# Nanobody designs against a Collinsella RelE/ParE family toxin

The target was a type II toxin-antitoxin system RelE/ParE family toxin from Collinsella.

Target sequence: MTYRIRVVPALTERLGEITTYIRDDLGLPKSASMLYDDLEAKFAVIEEFPRAYMVDKDASRAIGEEIRGVSIRSFKLLYWIDDAEQTVLAFAILFRGEDPKALSKNTFLL

Starting nanobody, numbered sequentially along the chain: EVQLVESGGGLVQAGGSLRLSCVASGITIGDNTLAWYRQPPGNERDWVATILFRSTSYADSVKGRFTVSRDNAKNTLYLQMNSLEPEDTATYYCWDYNYNIWGQGTLVTVSS

The predicted pose of the binder on its target:
Amino acid sequence: MTYRIRVVPALTERLGEITTYIRDDLGLPKSASMLYDDLEAKFAVIEEFPRAYMVDKDASRAIGEEIRGVSIRSFKLLYWIDDAEQTVLAFAILFRGEDPKALSKNTFLL
Amino acid sequence: EVQLVESGGGLVQAGGSLRLSCVASGITIGDNTLAWYRQPPGNERDWVATILFRSTSYADSVKGRFTVSRDNAKNTLYLQMNSLEPEDTATYYCWDYNYNIWGQGTLVTVSS
């Protein structure tokens, strides 16, 4: 049983900002490419095993839903599982150590 | 150097279909996060669809009618638009999130 991953626009915008900074400002195009490769590998695991990665207690408390997180280099991807639709909503990528308290349920409705 | 060029727009009757193309040059789009946006006359650009790896996402207004895809061998992003409605009338733009660039747009007009 595989789940579909949907991404919200805010996540894709943030990914673009991160990779543009790494590639262009830092001059590290291979590191930017490797971030995408690592993200793709995590997506593949989540599609097959949406509960493979741990519940993020801080994000879950902030949003009021069960939120899971997976580390990708110096970042953490946050996602929510909709079992009824067999869909995973990937909605945020945070720098490790960033405070998720600003997140709310409205964060992933966009 | 880096360019996105949309094509495939035109006049179509309600209920009809169109396929838009966005050809990239100066970059390889296979791993990029790509999207379609549209700008109805006199309005702001609205998000339509995004593709990242195998993941696709759609605005509620187009779900079930539009399909985003890409052909890496042709370095081309597609938007298949079915069951078109007059509200779909807009200039359609492709967007590359990795390079932060827009295409020039292609006009779709849906007549009732």
């Amino acid at each position: 049983m595989t789940y579909r991953i949907r991404v919200v626009p805010a996540l894709t915008e943030r990914l673009g900002e991160i990779t543009t900074y790494i590639r262009d400002d830092l001059g590290l195009p291979k590191s930017a490419s490797m971030l995408y490769d690592d993200l793709e590998a995590k997506f593949a695991v989540i599609e097959e095993f949406p509960r493979a990665y741990m519940v993020d207690k801080d994000a879950s408390r902030a949003i009021g839903e069960e939120i899971r997180g997976v580390s990708i280099r110096s970042f953490k991807l946050l996602y929510w599982i909709d079992d009824a639709e067999q869909t995973v909503l990937a909605f945020a990528i945070l720098f490790r150590g960033e405070d998720p308290k600003a997140l709310s349920k409205n964060t992933f409705l966009l | 150097e880096v360019q996105l060029v949309e094509s495939g727009g035109g006049l179509v009757q309600a209920g009809g279909s169109l396929r838009l193309s966005c050809v990239a040059s100066g970059i390889t789009i296979g791993d990029n996060t790509l999207a379609w946006y549209r700008q109805p006359p006199g309005n702001e650009r609205d998000w339509v669809a995004t593709i990242l790896f195998r993941s696709t996402s759609y605005a509620d207004s187009v779900k079930g009618r539009f399909t985003v895809s890409r052909d890496n061998a042709k370095n081309t992003l597609y938007l298949q638009m079915n069951s078109l409605e007059p509200e779909d009338t807009a200039t359609y733009y492709c967007w590359d999130y990795n390079y932060n660039i827009w295409g020039q747009g292609t006009l779709v007009t849906v007549s009732s």

All complexes described here were modelled, and every binding outcome is a prediction from those models, not a measurement.

## The CDRs against the target's helices and strand

With phenylalanine in place of both Asp31 (CDR1) and Arg54 (CDR2), and arginine in place of Tyr97 (CDR3), the target was predicted to be engaged far worse than by the starting nanobody, the initial reference. No reliable pose emerged. Removing Asp31 took a negative charge away from target Asp37 and Glu40, but the design also gave up Arg54's salt bridge to target Glu47 and Tyr97's packing on target Thr12 and Glu13.

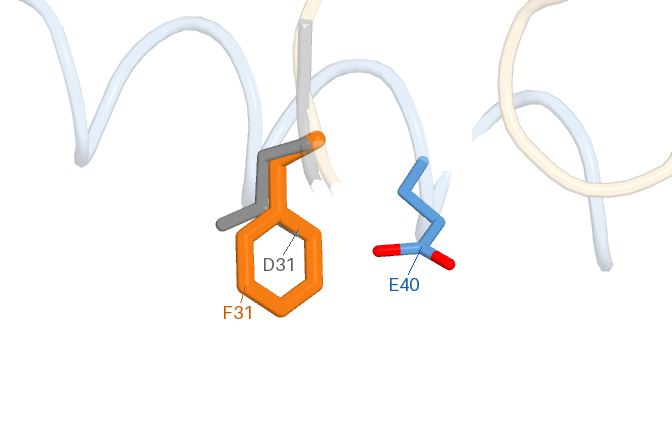
Phenylalanine in place of Asp31 near target Glu40, overlaid on the reference pose, with the old side chain gray, the new one orange and target residues blue. Throughout, dashed lines are the polar contacts of just the one model drawn; the text goes by what most predictions agree on, which may be fewer bonds.

Leucine in place of Phe53 and proline in place of Ser57, both in CDR2, made the modelled binder far less sticky. Phe53 had rested on target Tyr36, Leu39, Glu40 and Phe43, while Ser57 had hydrogen-bonded to the backbone of target Val7. Either a smaller hydrophobe or a stiffened backbone could explain the failure to dock convincingly.

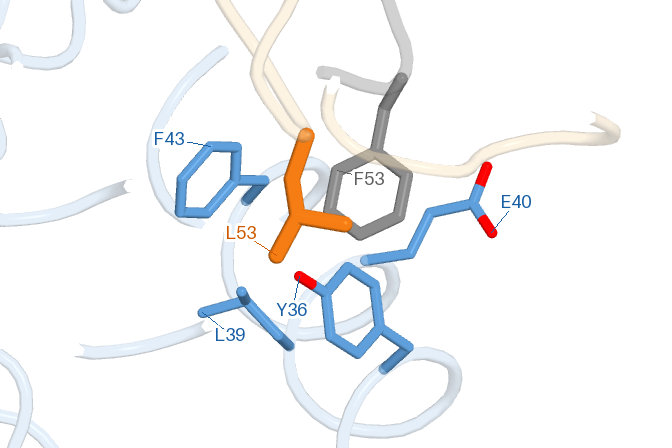
Leucine in place of Phe53, overlaid on the reference pose beside target Tyr36, Leu39, Glu40 and Phe43.

Valine in place of Thr50 in CDR2 was predicted to weaken affinity greatly, leaving the pose uncertain. Thr50 had packed against target Thr12. Valine only trades a hydroxyl for a methyl, and the contacts did not explain so large an effect.

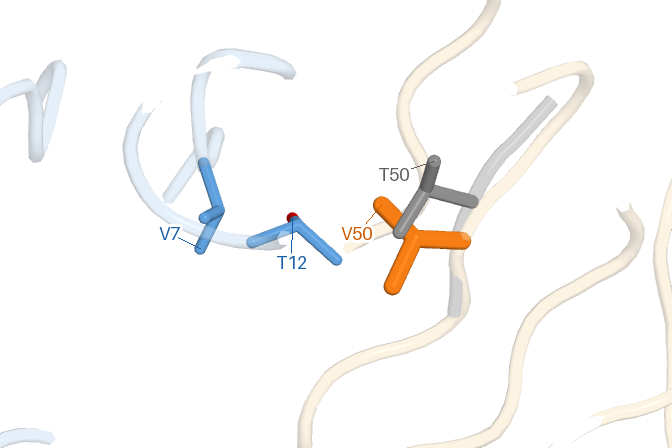
Valine in place of Thr50, with target Val7 and Thr12.

With asparagine in place of Phe53, tyrosine in place of Ser55 (CDR2) and glutamate in place of Tyr99 (CDR3), predicted engagement was far worse. No dependable complex formed. The replacements put a polar group on a largely hydrophobic patch, added bulk where Ser55 had hydrogen-bonded to target Ile5's backbone, and removed the ring lying on target Arg23.

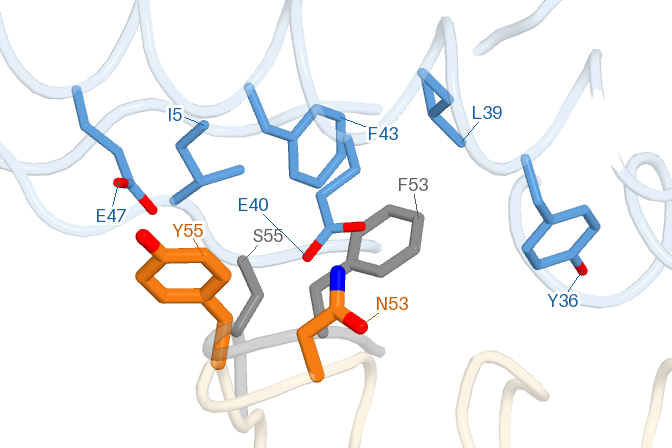
Tyrosine in place of Ser55 and asparagine in place of Phe53, overlaid on the reference pose near target Ile5, Tyr36 and Phe43.

Tryptophan in place of Tyr99 left the modelled binder about as sticky as the reference, and was not kept. Tyrosine had packed on target Arg23, whereas the larger ring only grazed it.

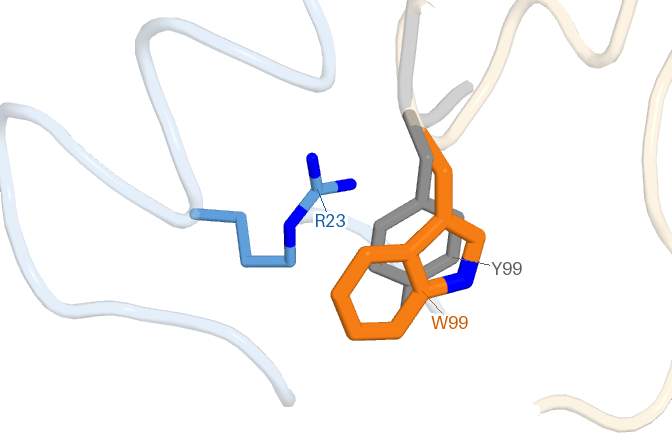
Tryptophan in place of Tyr99, beside target Arg23.

## Around target Thr12 and Tyr36

Asparagine in place of Thr33 in CDR1 was predicted to improve affinity greatly, and this design became the reference. Threonine had packed on target Thr12 and hydrogen-bonded to target Tyr36. Asparagine packed on both and bonded to the Thr12 backbone, probably helped by its amide's longer reach. Binder Leu52 also gained packing on target Leu15, and binder Asn98 a hydrogen bond to target Thr19, suggesting a closer fit overall.

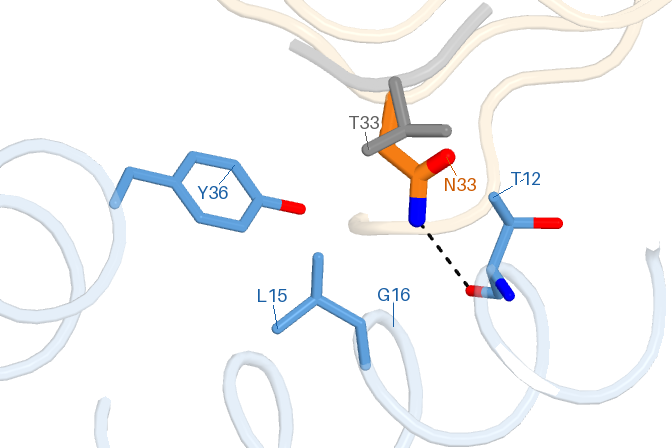
Asparagine in place of Thr33, among target Thr12, Leu15, Gly16 and Tyr36.

With glutamate in place of Tyr97, the target was predicted to be engaged far worse, and no credible pose remained. The ring had covered target Thr12 and Glu13. Its replacement probably lost that packing and was repelled by Glu13.

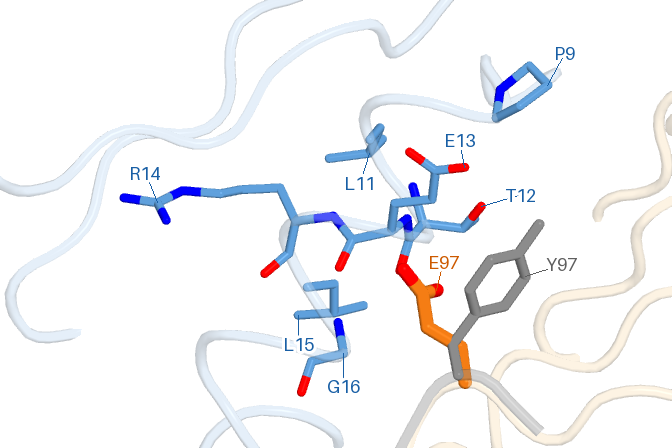
Glutamate in place of Tyr97, overlaid on the reference pose near target Thr12 and Glu13.

Valine in place of Thr50 and isoleucine in place of Ser55 made the modelled binder stickier, and both were carried forward. Val50 kept the packing on target Thr12. Ile55 exchanged a hydrogen bond to target Ile5's backbone for nonpolar contact with target Ile5, Val7 and Phe43, although binder Leu52 left Phe43. Valine had fared badly alone in the starting nanobody, so its effect apparently depended on Asn33, Ile55 or both.

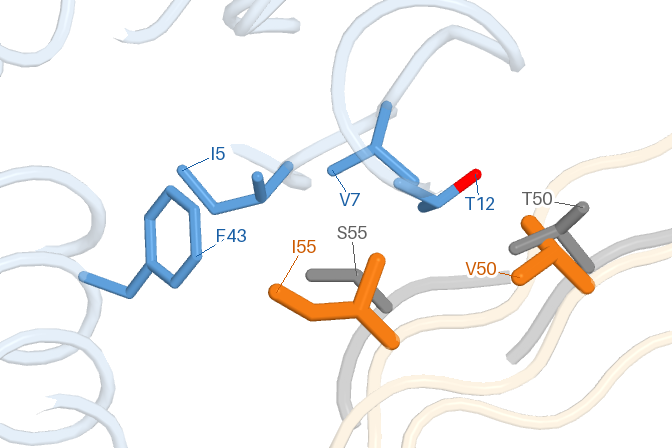
Isoleucine in place of Ser55 and valine in place of Thr50, with target Ile5, Val7, Thr12 and Phe43.

Valine in place of Ile55 and aspartate in place of Asn98 (CDR3) were predicted to weaken affinity. Val55 retained isoleucine's contacts and added target Arg6, while Asp98 preserved the hydrogen bonds to target Thr19, Thr20, Arg23 and Tyr36. Binder Asn33 stopped packing on Tyr36, but the contacts offered little explanation. Partly burying a new charge may have been costly.

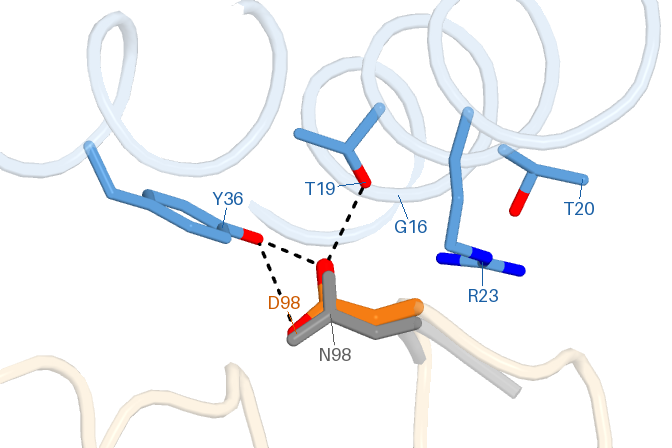
Aspartate in place of Asn98, with target Thr19, Thr20, Arg23 and Tyr36.

With histidine in place of Phe53, predicted engagement was far worse, with no trustworthy pose. This design isolated the position, suggesting that a smaller, more polar ring could not substitute for phenylalanine against target Tyr36, Leu39, Glu40 and Phe43.

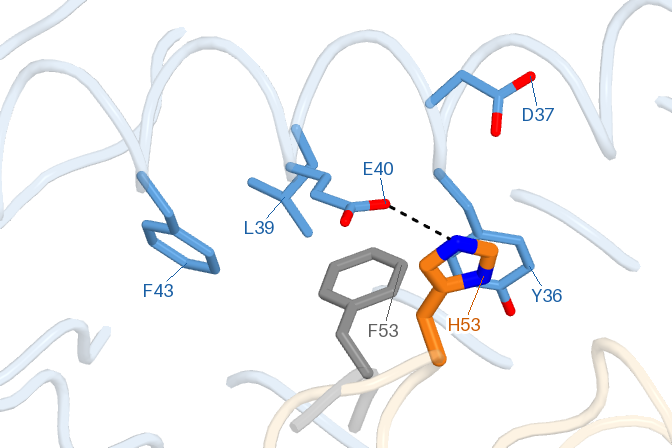
Histidine in place of Phe53, with target Tyr36, Leu39, Glu40 and Phe43.

## The target's acidic residues and their neighbours

Arginine in place of Asp31, aspartate in place of Asn32 (CDR1) and lysine in place of Tyr97 made the modelled binder stickier, giving a new reference. Where Asp31 had faced a like charge, Arg31 formed salt bridges with target Asp37 and Glu40 and packed on target Tyr36. Asp32, at a position previously without steady contact, only brushed Tyr36. Lys97 kept tyrosine's hydrogen bond to target Thr12 and its packing on Thr12 and Glu13. Better charge matching was a plausible cause, though no replacement was isolated.

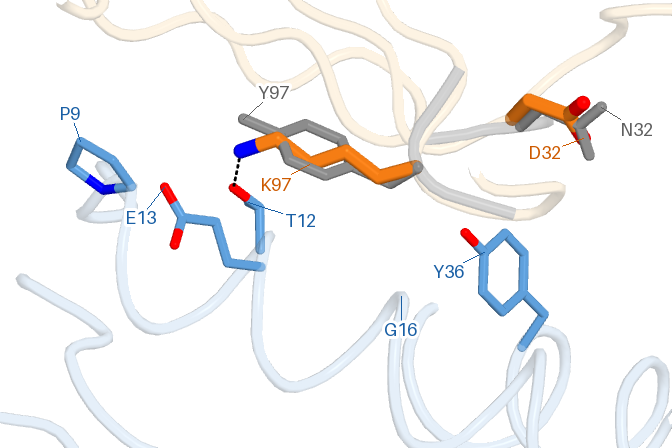
Lysine in place of Tyr97 and aspartate in place of Asn32, with target Thr12, Glu13 and Tyr36.

Aspartate in place of Asn33, histidine in place of Lys97 and lysine in place of Asn98 were predicted to weaken affinity. Asp33 lost the hydrogen bonds to target Thr12 and Tyr36, His97 kept only packing on Thr12, and Lys98 lost the bonds to target Thr19 and Thr20. Binder Tyr99 also came off target Arg23. The thinner polar network probably accounted for the decline.

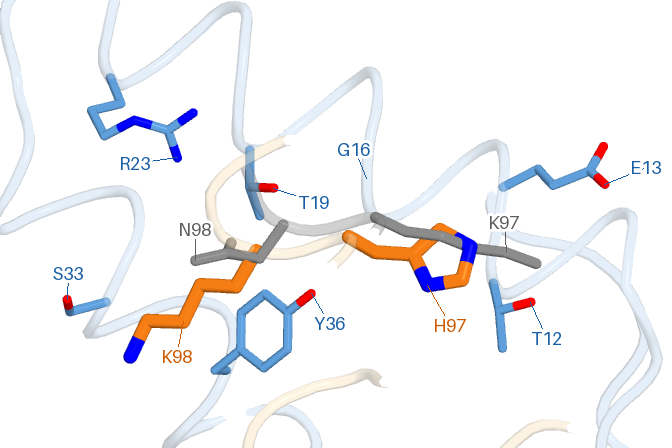
Lysine in place of Asn98 and histidine in place of Lys97, with target Thr12, Glu13, Thr19 and Arg23.

With histidine in place of Thr56 (CDR2), alanine in place of Ser57 and isoleucine in place of Lys97, the target was predicted to be engaged far worse. His56 lost a marginal touch on target Arg4, and Ala57 lost the bond to target Val7's backbone. Ile97 packed on target Thr12 and Leu15 but no longer bonded to Thr12 or touched target Glu13. Binder Asn33 also left Thr12. New packing elsewhere apparently could not repay the missing hydrogen bonds.

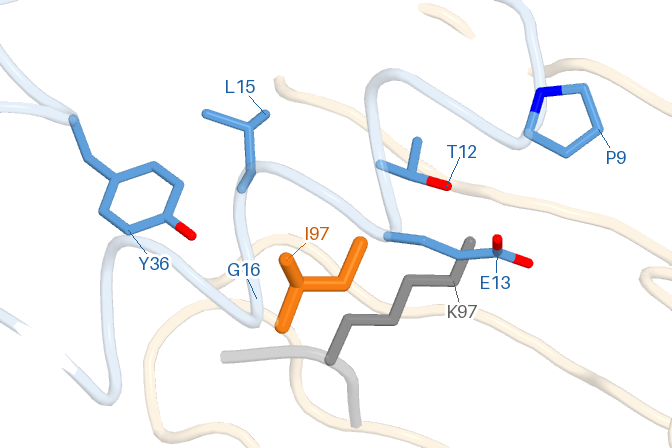
Isoleucine in place of Lys97, with target Thr12, Glu13 and Leu15.

Tyrosine in place of Arg31, glycine in place of Asp32 and alanine in place of Ile55 made the modelled binder stickier, and all were adopted. Tyr31 packed on target Tyr36 without arginine's salt bridges, Gly32 made no steady contact, and Ala55 kept target Ile5 and Val7 but not Phe43. Meanwhile, binder Asn33 gained packing and a side-chain hydrogen bond on Tyr36, and binder Leu52 reached Val7. The smaller residues may have let the loops settle better, and the salt bridges were evidently dispensable.

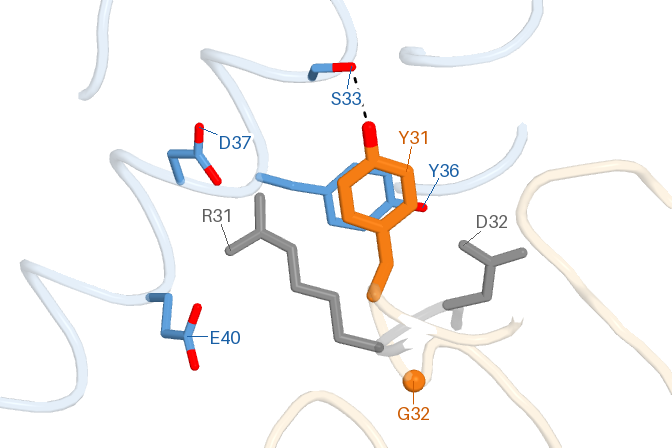
Tyrosine in place of Arg31 and glycine in place of Asp32, with target Tyr36, Asp37 and Glu40.

## The hydrophobic patch and its rim

Glycine in place of Asn33, leucine in place of Phe53 and proline in place of Ser57 were predicted to weaken affinity greatly. No reliable pose was found. The two CDR2 replacements had already fared badly together, and glycine additionally removed the amide linking target Thr12 and Tyr36.

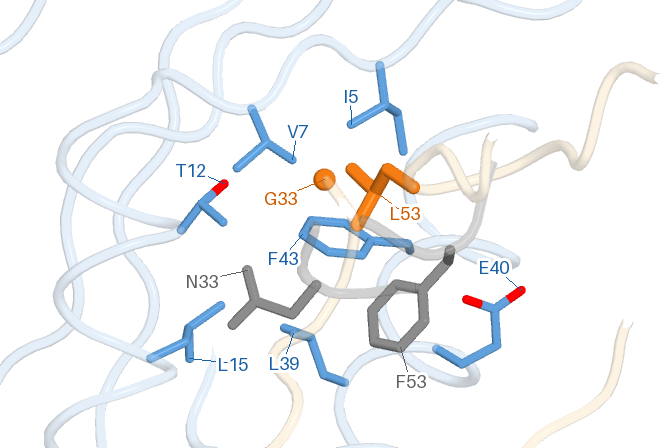
Leucine in place of Phe53 and glycine in place of Asn33, with target Thr12, Leu15, Leu39 and Phe43.

With alanine in place of Val50 and leucine in place of both Phe53 and Ser57, predicted engagement was far worse and docking was uncertain. Val50 had by then been packing on target Val7 and Pro9. Shrinking it and Phe53 probably reduced hydrophobic cover, while Leu57 lacked a hydroxyl for the Val7 backbone.

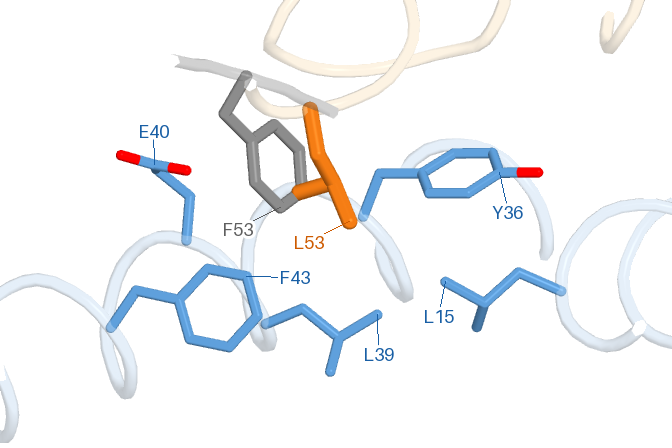
Leucine in place of Phe53, with target Leu15, Tyr36, Leu39, Glu40 and Phe43.

Phenylalanine in place of Tyr31, threonine in place of Phe53 and glycine in place of Ser57 made the modelled binder far less sticky, with no convincing pose. Phe31 retained a ring that could have met target Tyr36, so losing Phe53's packing or Ser57's hydrogen bond seemed the likelier cause.

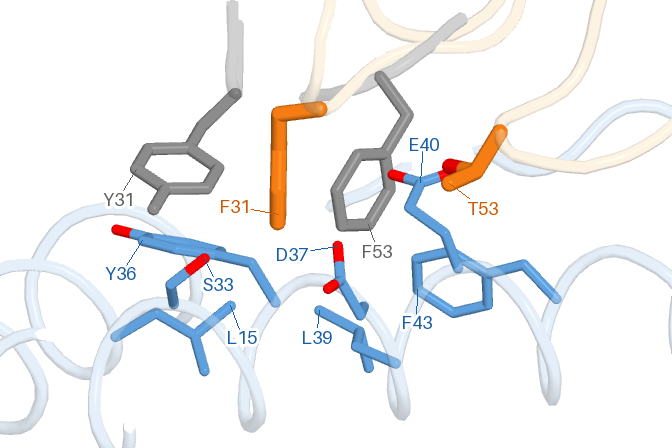
Phenylalanine in place of Tyr31 and threonine in place of Phe53, with target Tyr36, Leu39, Glu40 and Phe43.

Tryptophan in place of Tyr99, tried on the newer reference, was predicted to leave affinity about as it was, and tyrosine stayed. Both rings packed on target Arg23, so the extra area seemed to add nothing.

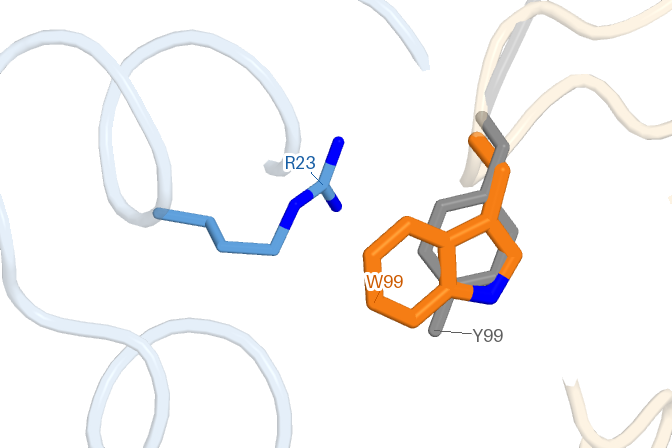
Tryptophan in place of Tyr99, next to target Arg23.

With phenylalanine in place of Leu52 in CDR2, the target was predicted to be engaged far worse, and the pose became unreliable. Leucine had nestled among target Val7, Thr12, Leu15, Tyr36 and Phe43, a space probably too tight for a rigid ring.

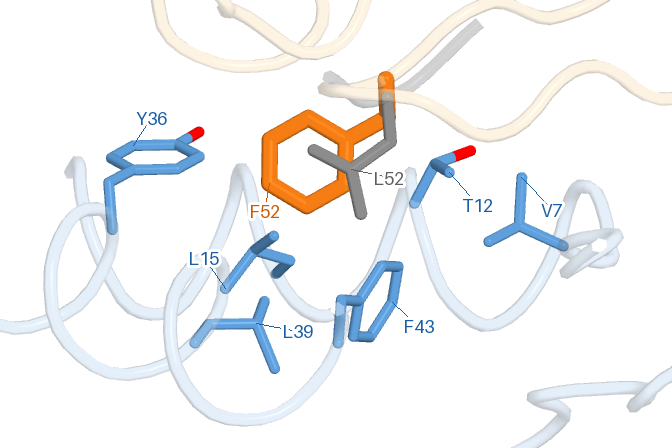
Phenylalanine in place of Leu52, overlaid on the reference pose among target Val7, Thr12, Leu15, Tyr36 and Phe43.

## What the target wants from a binder

The best design carried Tyr31, Gly32, Asn33, Val50, Ala55 and Lys97. It had a confidently modelled interface and was predicted to bind far better than the starting nanobody.

Final sequence: EVQLVESGGGLVQAGGSLRLSCVASGITIGYGNLAWYRQPPGNERDWVAVILFRATSYADSVKGRFTVSRDNAKNTLYLQMNSLEPEDTATYYCWDKNYNIWGQGTLVTVSS

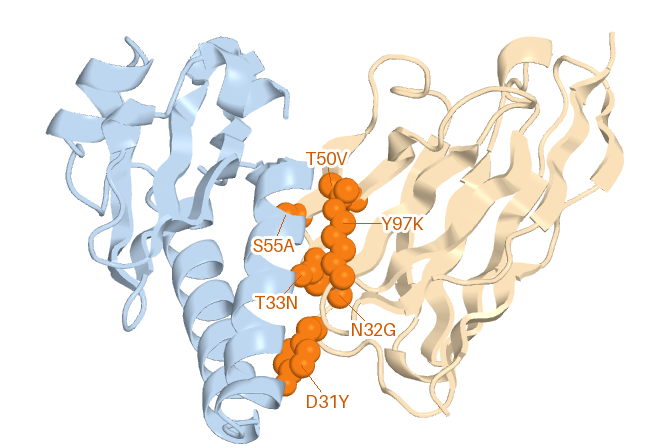
The final complex, with the target pale blue, the binder pale orange and side chains that differ from the start as orange spheres.

The predictions favored a closely fitted hydrophobic centre, with binder Leu52 and Phe53 against the surface around target Tyr36 and Phe43, and modest nonpolar residues at binder positions 50 and 55 beside target Val7. Around it they favored neutral hydrogen-bonding side chains: Asn33, the only replacement to help on its own, for target Thr12 and Tyr36; Asn98 for target Thr19, Arg23 and Tyr36; and Ser57 for the Val7 backbone, although Ser57 was never varied alone.

At the rim, the best model placed binder Lys97 by target Thr12 and Glu13, Arg54 by target Glu47, and aromatic rings at binder positions 31 and 99 on target Tyr36 and Arg23. The predictions argued against a bulkier ring at binder position 52, glutamate at 97 and smaller or more polar residues at 53, where every design lacking phenylalanine fared far worse. Charges at binder positions 33 and 98 also looked unfavorable, though they were tested only in combinations.